The target is a RelE/StbE family mRNA interferase toxin from a type II toxin-antitoxin system of Candidatus Uhrbacteria.

Target sequence: MDIVYQPMFLRRLKALTPTVQATVIAKVLLFADLKNHQTLGVHKLHGRLKDRYGFSVTPSIRIVFCYTTTKPREAHLLTVGPHDVYDT

Starting nanobody, numbered sequentially: QVQLQESGGGLVQAGGSLRLSCAASGTISDDDTTGWYRQAPGKEREFVATILPLGIAIYADSVKGRFTISRDNAKNTVYLQMNSLKPEDTAVYYCAVSRYFSIFSTSRVDYWGQGTQVTVSS

Predicted starting complex, target first:
């Protein structure tokens, strides 16, 4: 599955420590293979984020993404960071 | 507009090494993804290696541990060091630049080089 990161995702990734950045990229590579989505805990978000999905990179760091309507379908990485990324 | 020019291809014996270079004639941002793809005769173009923003390198499983991708921002050049070459590495190698990160897909490449032939004899 193709992965595209948005400007906000890259900006927030750059603000993380190098160790956390490496962990984020490793999880994104696993995420690109749909077989890993259950193990990663990929889940639908609710409320303001009803059309978005998330998964944890570490106990404290989350990724928020959406699927495109294109064929083949892509995942767009929207943001990454602490628990409050779900609040925006 | 970015133009890409590959060099360093040629004929080499199995077990040998080559270093490919890709010089860009336009501005490449640190946020751009740069990489290498290859196409063997009668096969589809396939991913070889890429450098993400932040300088993290990703490799196809078939080349991991043998190939090293690097970038020299001062020279606006991307390199592919190819060691322990095998006959199955024989292909035309293409330099690629994308403004949006896309793993394993050619559809998101914005600029391609013209390609350089690598031939590995046994």
């Amino acid at each position: 599955m193709d992965i595209v990161y948005q400007p906000m995702f890259l900006r927030r990734l750059k603000a993380l420590t190098p160790t956390v950045q490496a962990t984020v990229i490793a999880k994104v590579l696993l995420f690109a293979d749909l077989k890993n989505h259950q193990t990663l805990g990929v889940h639908k978000l609710h409320g303001r984020l009803k059309d978005r999905y998330g998964f944890s990179v570490t106990p404290s760091i989350r990724i928020v993404f959406c699927y495109t309507t294109t064929k083949p379908r892509e995942a767009h990485l929207l943001t990454v960071g602490p628990h409050d990324v779900y609040d925006t | 507009q970015v133009q890409l020019q590959e060099s360093g291809g040629g004929l080499v014996q199995a077990g040998g090494s080559l270093r490919l270079s890709c010089a860009a004639s336009g501005t490449i941002s640190d946020d751009d993804t740069t990489g290498w793809y290859r196409q063997a005769p009668g096969k589809e173009r396939e991913f070889v290696a890429t450098i993400l923003p932040l300088g993290i390198a990703i490799y196809a499983d078939s080349v991991k541990g043998r190939f090293t991708i690097s970038r020299d921002n001062a020279k606006n050049t991307v390199y592919l060091q190819m060691n322990s070459l095998k006959p199955e590495d024989t292909a035309v190698y293409y330099c690629a630049v994308s403004r949006y990160f896309s793993i394993f897909s050619t559809s998101r490449v914005d600029y391609w080089g013209q390609g350089t032939q690598v031939t590995v004899s046994s």

All structures and binding effects here are computed predictions, not experimental findings.

With L54D/Y100E installed, the mutant is predicted to be an inferior binder. In the parent sequence, CDR2 Leu54 rests against target Leu13, Lys14 and Gln21, and CDR3 Tyr100 against target Val4. Acids may suit these packing roles poorly, but the mutant cannot be placed reliably, so its contacts are unknown. Both edits are dropped.

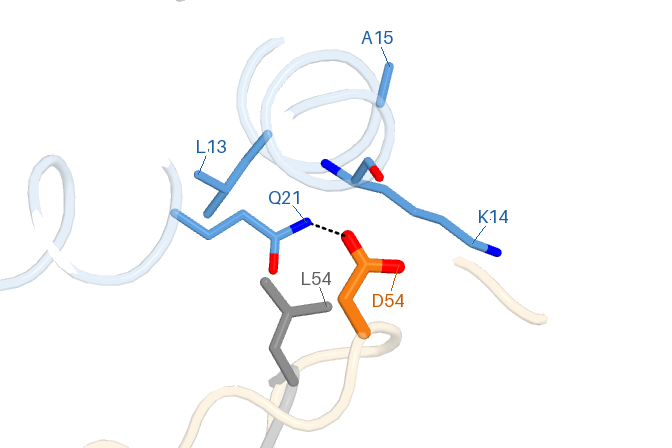
L54D near target Leu13, Lys14, Ala15 and Gln21, with the old side chain gray, the new one orange and target residues blue. Only one of the repeated predictions is pictured each time, with dashes for its possible hydrogen bonds; the text goes by what most predictions agree on, which may be fewer bonds.

Modelling I58L/R108V suggests poorer binding to the target. Binder Ile58 originally touches target Leu29, while binder Arg108 forms a salt bridge with target Glu74. Valine cannot supply that charge, a plausible cost, though no dependable structure emerges to check it. The parent sequence stays.

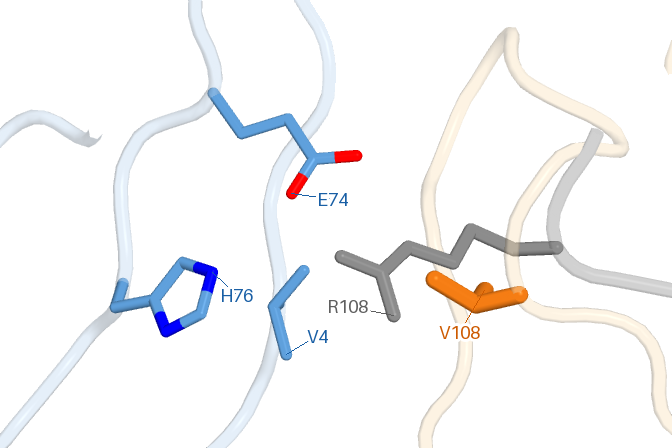
R108V beside target Val4, Glu74 and His76.

Predicted binding under I58F/S107R is greatly improved. Binder Phe58 reaches beyond target Leu29 to Ile25 and Val28, covering a hydrophobic helix face. Where binder Ser107 only grazed target Asp2, arginine forms salt bridges with Asp2 and Glu74 and leans on Pro72. The binder also shifts: its Asp31 leaves target Leu10 and Lys14, its Leu52 trades target Ile25 for Tyr5, and its Leu54 gains a backbone hydrogen bond to target Lys14. Either edit could drive the gain, and both enter the parent sequence.

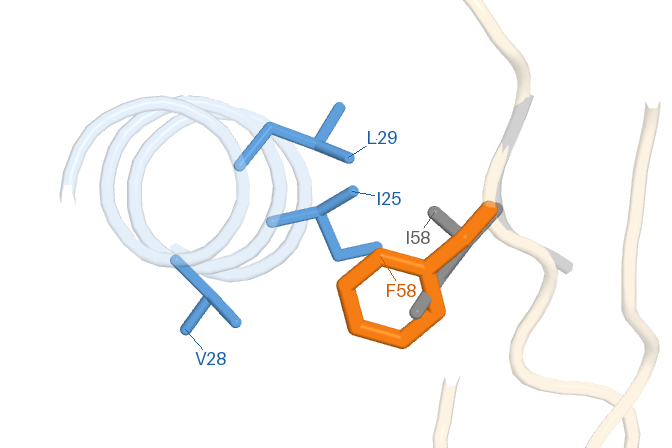
I58F with target Ile25, Val28 and Leu29, the old binder laid onto the new pose.

For P53G/L54E, computed binding deteriorates sharply relative to the parent sequence. Binder Pro53 and Leu54 normally sit against target Leu10, with Leu54 also engaging target Lys14. Their replacements hardly reach this helix, and the backbone hydrogen bond disappears. Lost packing and a looser loop are likely causes, and neither edit is kept.

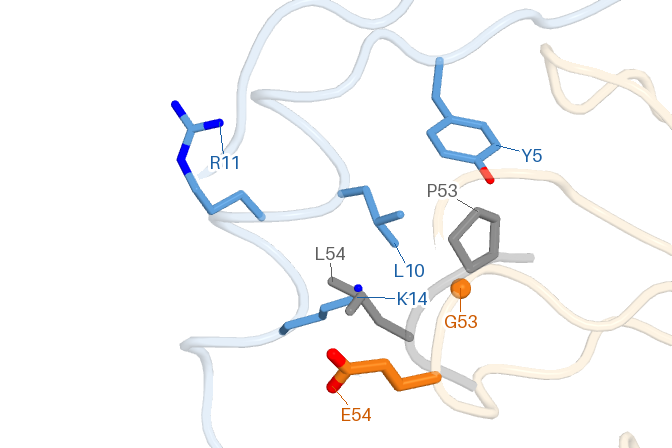
P53G/L54E near target Tyr5, Leu10, Arg11 and Lys14.

With Y100D/F101Q in place, the modelled binder appears to outbind the parent sequence. Binder position 100 remains marginal to target Val4. Binder Gln101 keeps phenylalanine's backbone hydrogen bond with target Tyr5 and its contact with Tyr5 and Pro7, so a ring seems unnecessary. Binder Leu54 newly meets target Arg11, but the contacts at the edited sites do not explain the gain. Both edits carry forward.

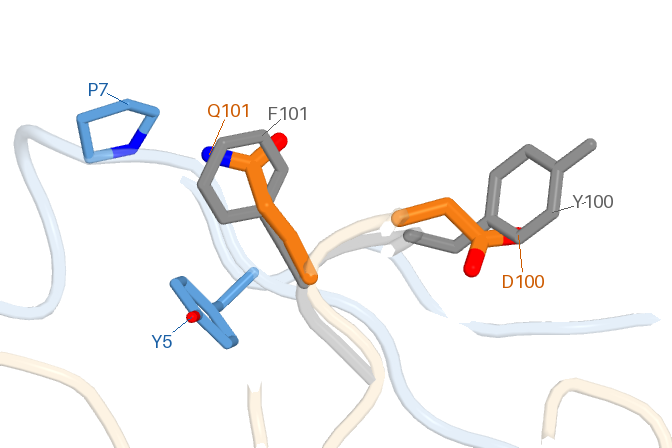
Y100D/F101Q beside target Tyr5 and Pro7.

When F58I/Q101W goes into the binder, predicted affinity falls steeply. The mutant has no trustworthy placement. It gives up the ring spanning target Ile25, Val28 and Leu29, and tryptophan might crowd target Tyr5 and Pro7, but these effects cannot be separated. The pair is discarded.

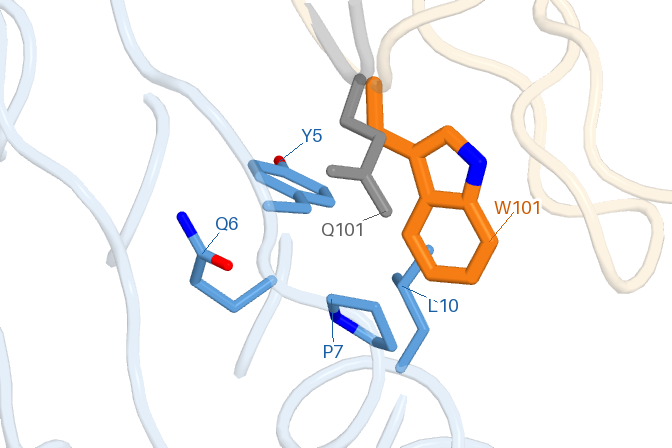
Q101W near target Tyr5, Gln6, Pro7 and Leu10.

With A57I/D100H installed, the mutant is expected to be a superior binder. Binder position 57 only skims target Ile25 before and after, and His100 loses aspartate's faint contact with target Val4. Elsewhere, binder Phe104 gains contact with target Ile3. The benefit may be indirect, through loop shape or removal of a negative charge. This mutant becomes the parent sequence.

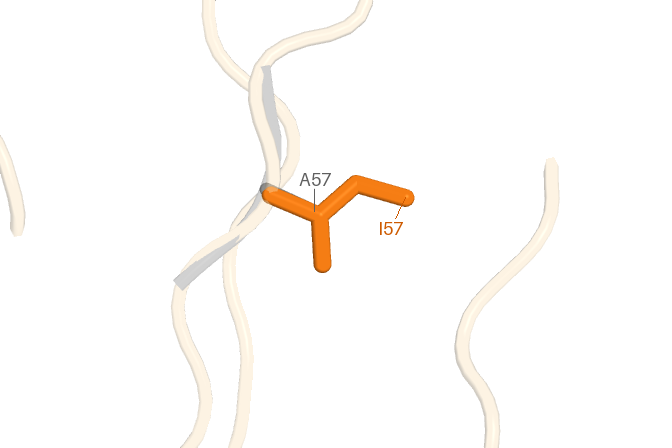
A57I, with no target residue close enough to draw.

Modelling P53R/Q101Y suggests weaker binding. Binder Arg53 still meets target Leu10, and binder Tyr101 retains the backbone bond to target Tyr5 and the packing around Tyr5 and Pro7. The contacts leave the decline unexplained, though proline's rigidity may matter. The parent sequence is retained.

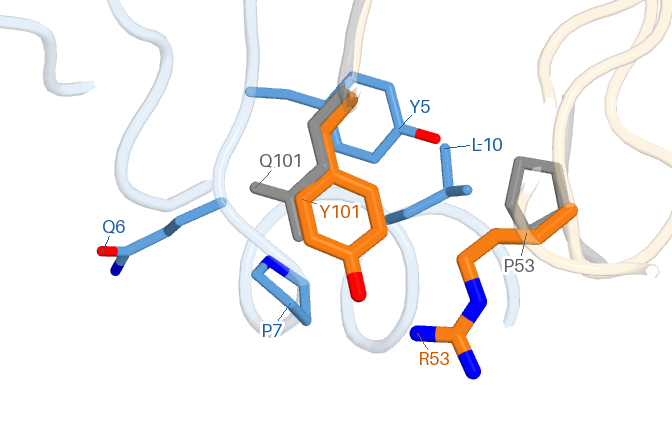
P53R/Q101Y with target Tyr5, Gln6, Pro7 and Leu10.

Predicted binding under F58Y/R108H is severely impaired. Binder Tyr58 hydrogen-bonds to the backbone of target Ile25 but loses Val28. Binder His108 replaces the salt bridge to target Glu74 with a hydrogen bond and packing, and leaves Val4. Binder Leu52 and Leu54 also lose contacts. The new polar bonds apparently cannot compensate, and the edits are dropped.

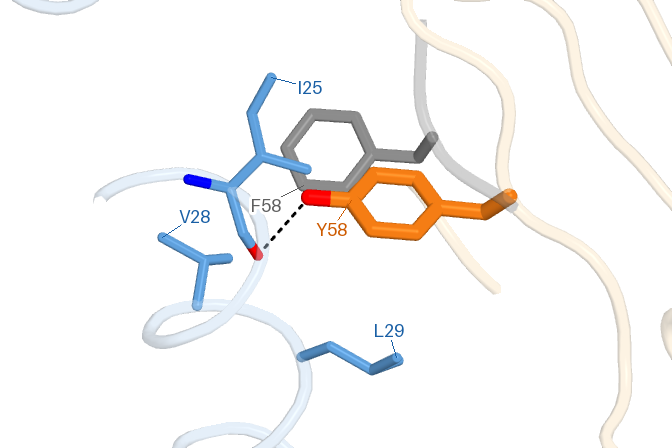
F58Y against target Ile25, Val28 and Leu29.

For L52F/Y59M, modelled binding deteriorates greatly. Binder Leu52 touches target Tyr5 and Leu10, whereas phenylalanine keeps only Tyr5. Binder position 59 stays at the fringe of target Leu29. The ring may fit less well than leucine, although Tyr59 could also support the nanobody's own structure. Neither edit stays.

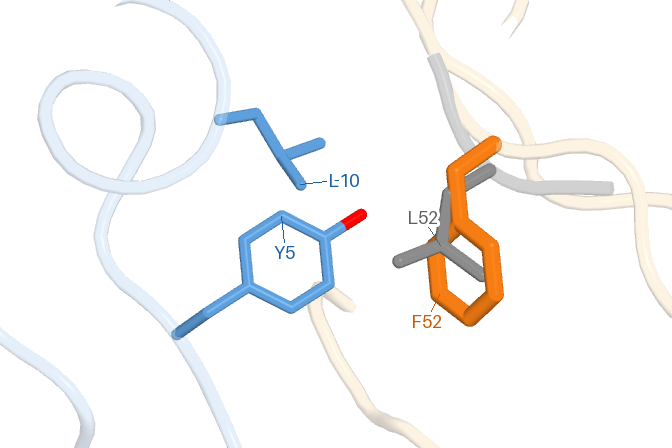
L52F beside target Tyr5 and Leu10.

With L52I/F58L in place, the binder is predicted to underperform the parent sequence by a wide margin. Binder Ile52 keeps target Leu10 but loses Tyr5, which binder Pro53 now touches. Binder Leu58 holds target Ile25 without Val28 or Leu29. Thinner hydrophobic coverage probably accounts for the loss, and the mutant is set aside.

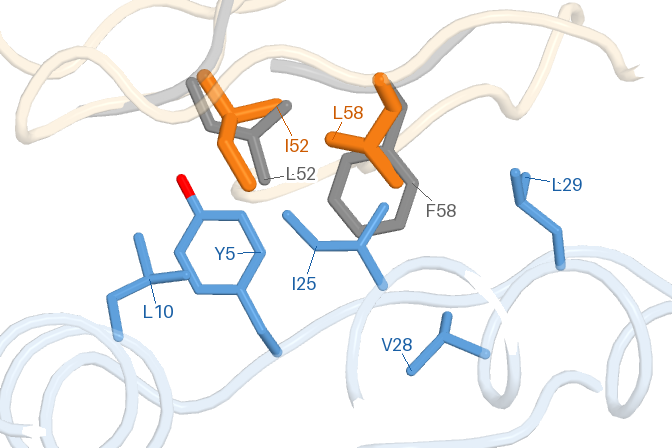
L52I/F58L with target Tyr5, Leu10, Ile25, Val28 and Leu29.

When F58V/R108D goes in, computed affinity drops sharply. The shorter binder Val58 misses target Val28. Binder Asp108 puts a negative charge beside target Glu74, where arginine had a salt bridge, and no longer touches Val4. Repulsion and reduced packing may both contribute, and the parent sequence stands.

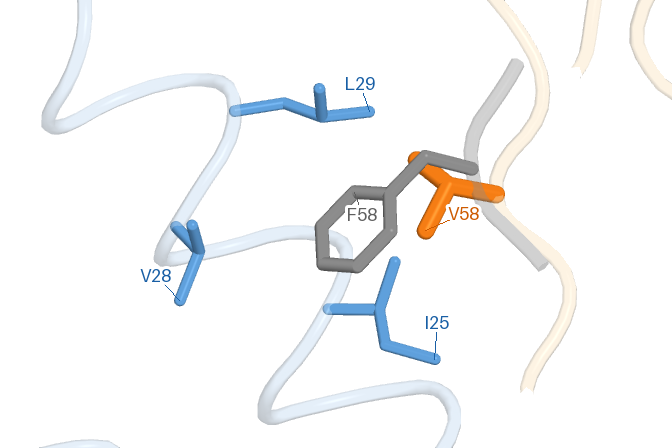
F58V near target Ile25, Val28 and Leu29.

With L54S/Q101L installed, the mutant is predicted to be a far inferior binder. Binder Ser54 still touches target Leu10 and Lys14 but loses Arg11 and the backbone hydrogen bond to Lys14. Binder Leu101 reproduces glutamine's contacts with target Tyr5 and Pro7. The visible losses point toward position 54 without isolating it. Both edits are rejected.

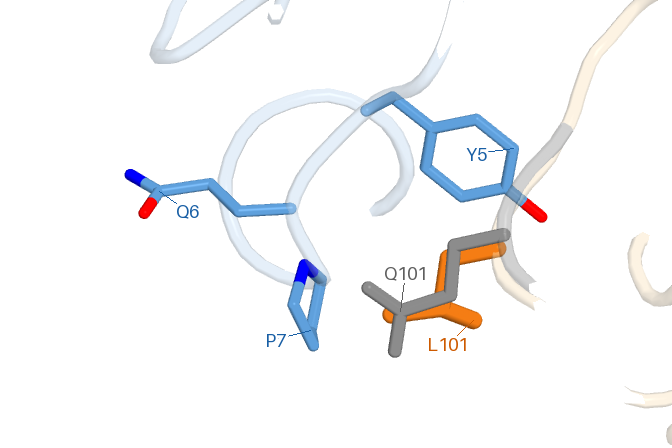
Q101L beside target Tyr5, Gln6 and Pro7.

Modelling F58L/Y59R suggests poorer binding to the target. Binder Leu58 again retains target Ile25 while losing Val28 and Leu29, and binder Arg59, like tyrosine, scarcely reaches target Leu29. The repeated pattern suggests that this patch needs phenylalanine's breadth. The parent sequence is unchanged.

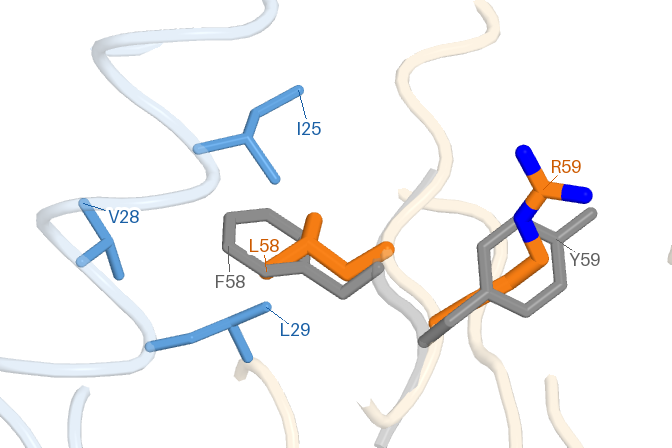
F58L/Y59R with target Ile25, Val28 and Leu29.

Computed binding under P53T/R107Q is impaired. Binder Thr53 only brushes target Leu10, where proline made firm contact. Binder Gln107 hydrogen-bonds to target Glu74 and the Pro72 backbone but forfeits the salt bridges to Asp2 and Glu74. A neutral amide may be a weak substitute beside these acids. Neither edit carries forward.

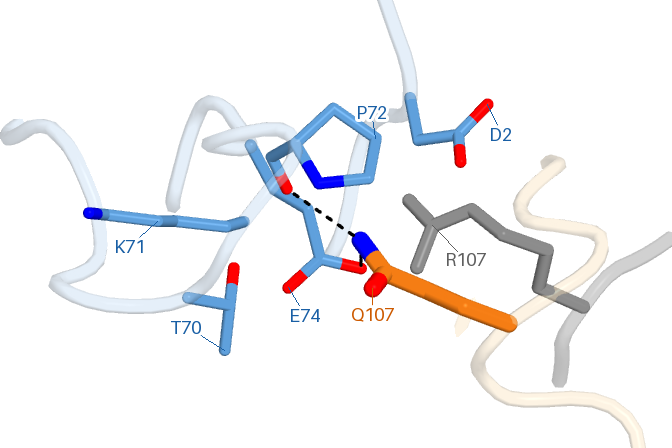
R107Q among target Asp2, Thr70, Lys71, Pro72 and Glu74.

For Q101I/S102Y, predicted binding deteriorates severely. Binder Ile101 keeps the backbone bond to target Tyr5 but loses Pro7. Binder Tyr102 settles on target Val4, which serine only grazed, while binder Arg108 loses Val4 and binder Leu54 loses packing with target Lys14. The added bulk may displace useful contacts, and the pair is dropped.

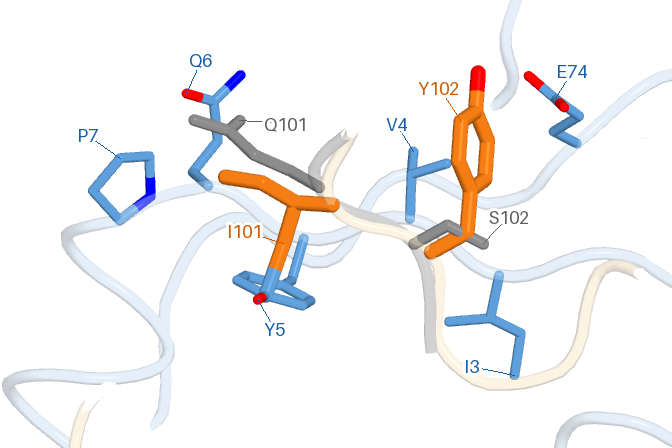
Q101I/S102Y near target Ile3, Val4, Tyr5, Gln6, Pro7 and Glu74.

With L54E/F58V in place, the modelled binder falls far short of the parent sequence. Binder Glu54 keeps target Leu10 and Lys14 but loses Arg11, forming no salt bridge despite these basic neighbours. Binder Val58 again misses target Val28. Both sites seem to favor substantial nonpolar side chains, and the edits are discarded.

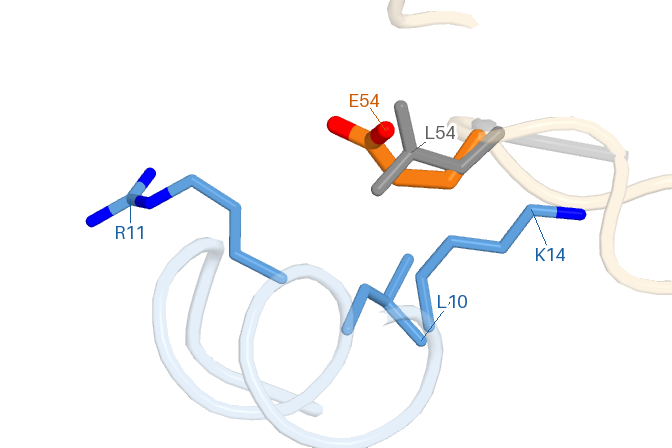
L54E beside target Leu10, Arg11 and Lys14.

When T33S/P53R goes into the binder, expected affinity falls steeply. CDR1 Ser33 loses threonine's slight contact with target Tyr5, and binder Arg53 now hardly touches target Leu10. Packing also lapses between binder Gln101 and target Pro7, and between binder Ile103 and target Ile3, suggesting a disturbance that spreads to CDR3. The parent sequence stays.

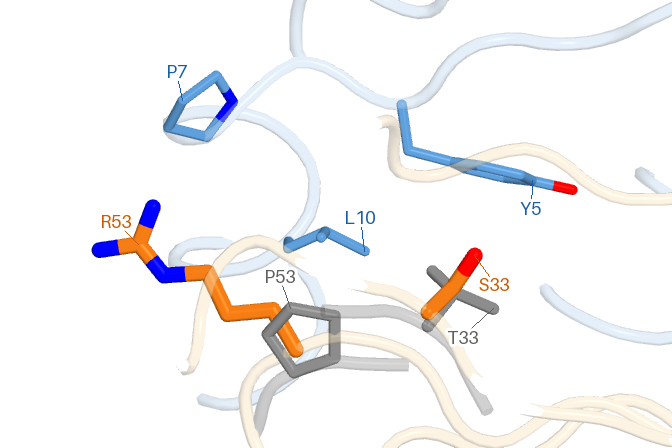
T33S/P53R near target Tyr5, Pro7 and Leu10.

With P53M/F104V installed, the mutant is predicted to be an inferior binder. Binder Met53 extends from target Leu10 to Tyr5 and Pro7. However, binder Phe104 covered target Ile3, Leu29 and Ala32, and valine only skims the first two. Losing that ring, or proline's constraint, may outweigh the added contact. Neither edit is kept.

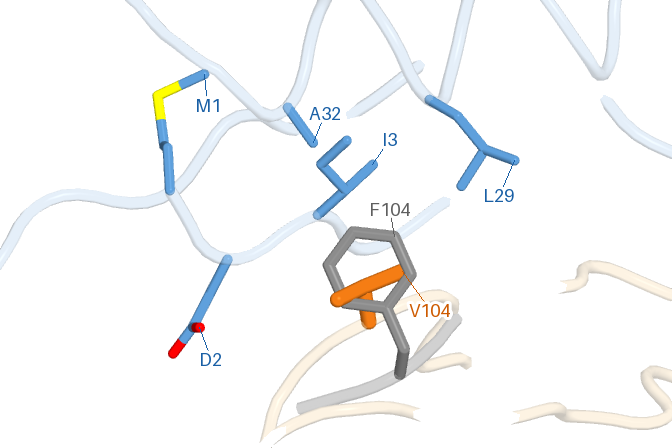
F104V with target Met1, Asp2, Ile3, Leu29 and Ala32.

The best design carries A57I/I58F/Y100H/F101Q/S107R. It has a confidently modelled interface and is predicted to bind far better than the starting nanobody.

Final sequence: QVQLQESGGGLVQAGGSLRLSCAASGTISDDDTTGWYRQAPGKEREFVATILPLGIIFYADSVKGRFTISRDNAKNTVYLQMNSLKPEDTAVYYCAVSRHQSIFSTRRVDYWGQGTQVTVSS

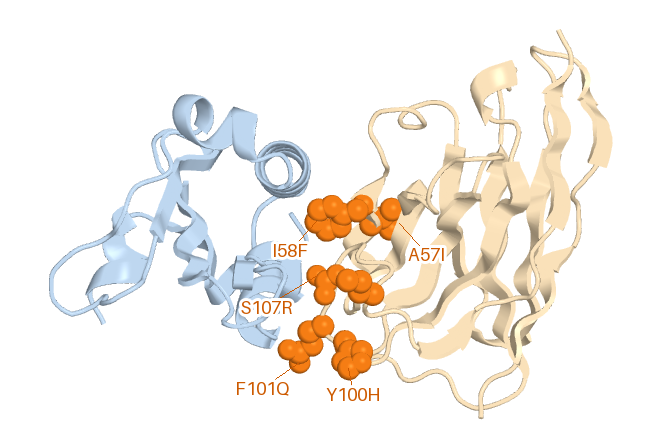
The final complex, target pale blue and binder pale orange, with side chains that differ from the start as orange spheres.

The predictions favor hydrophobic coverage of the target's helices. Binder Phe58 spans target Ile25, Val28 and Leu29, with binder Ile56 and Phe104 covering adjoining surface. Binder Leu52, Pro53 and Leu54 gather around target Leu10, where leucines flanking a rigid proline fare best.

Along the target's first strand, the models favor backbone pairing of binder Gln101 and Ile103 with target Tyr5 and Ile3, with a small residue at binder position 102. The target's acidic Asp2 and Glu74 suit binder Arg107 and Arg108, supported by a hydrogen bond from binder Ser105 to target Asp2.

Changes to avoid in the binder are smaller or hydroxyl-bearing replacements for Phe58, a smaller residue at 104, polar or acidic residues at 54, replacement of Leu52 or Pro53, and loss of either arginine's charge. Because the edits come in pairs, each single-position preference remains an inference.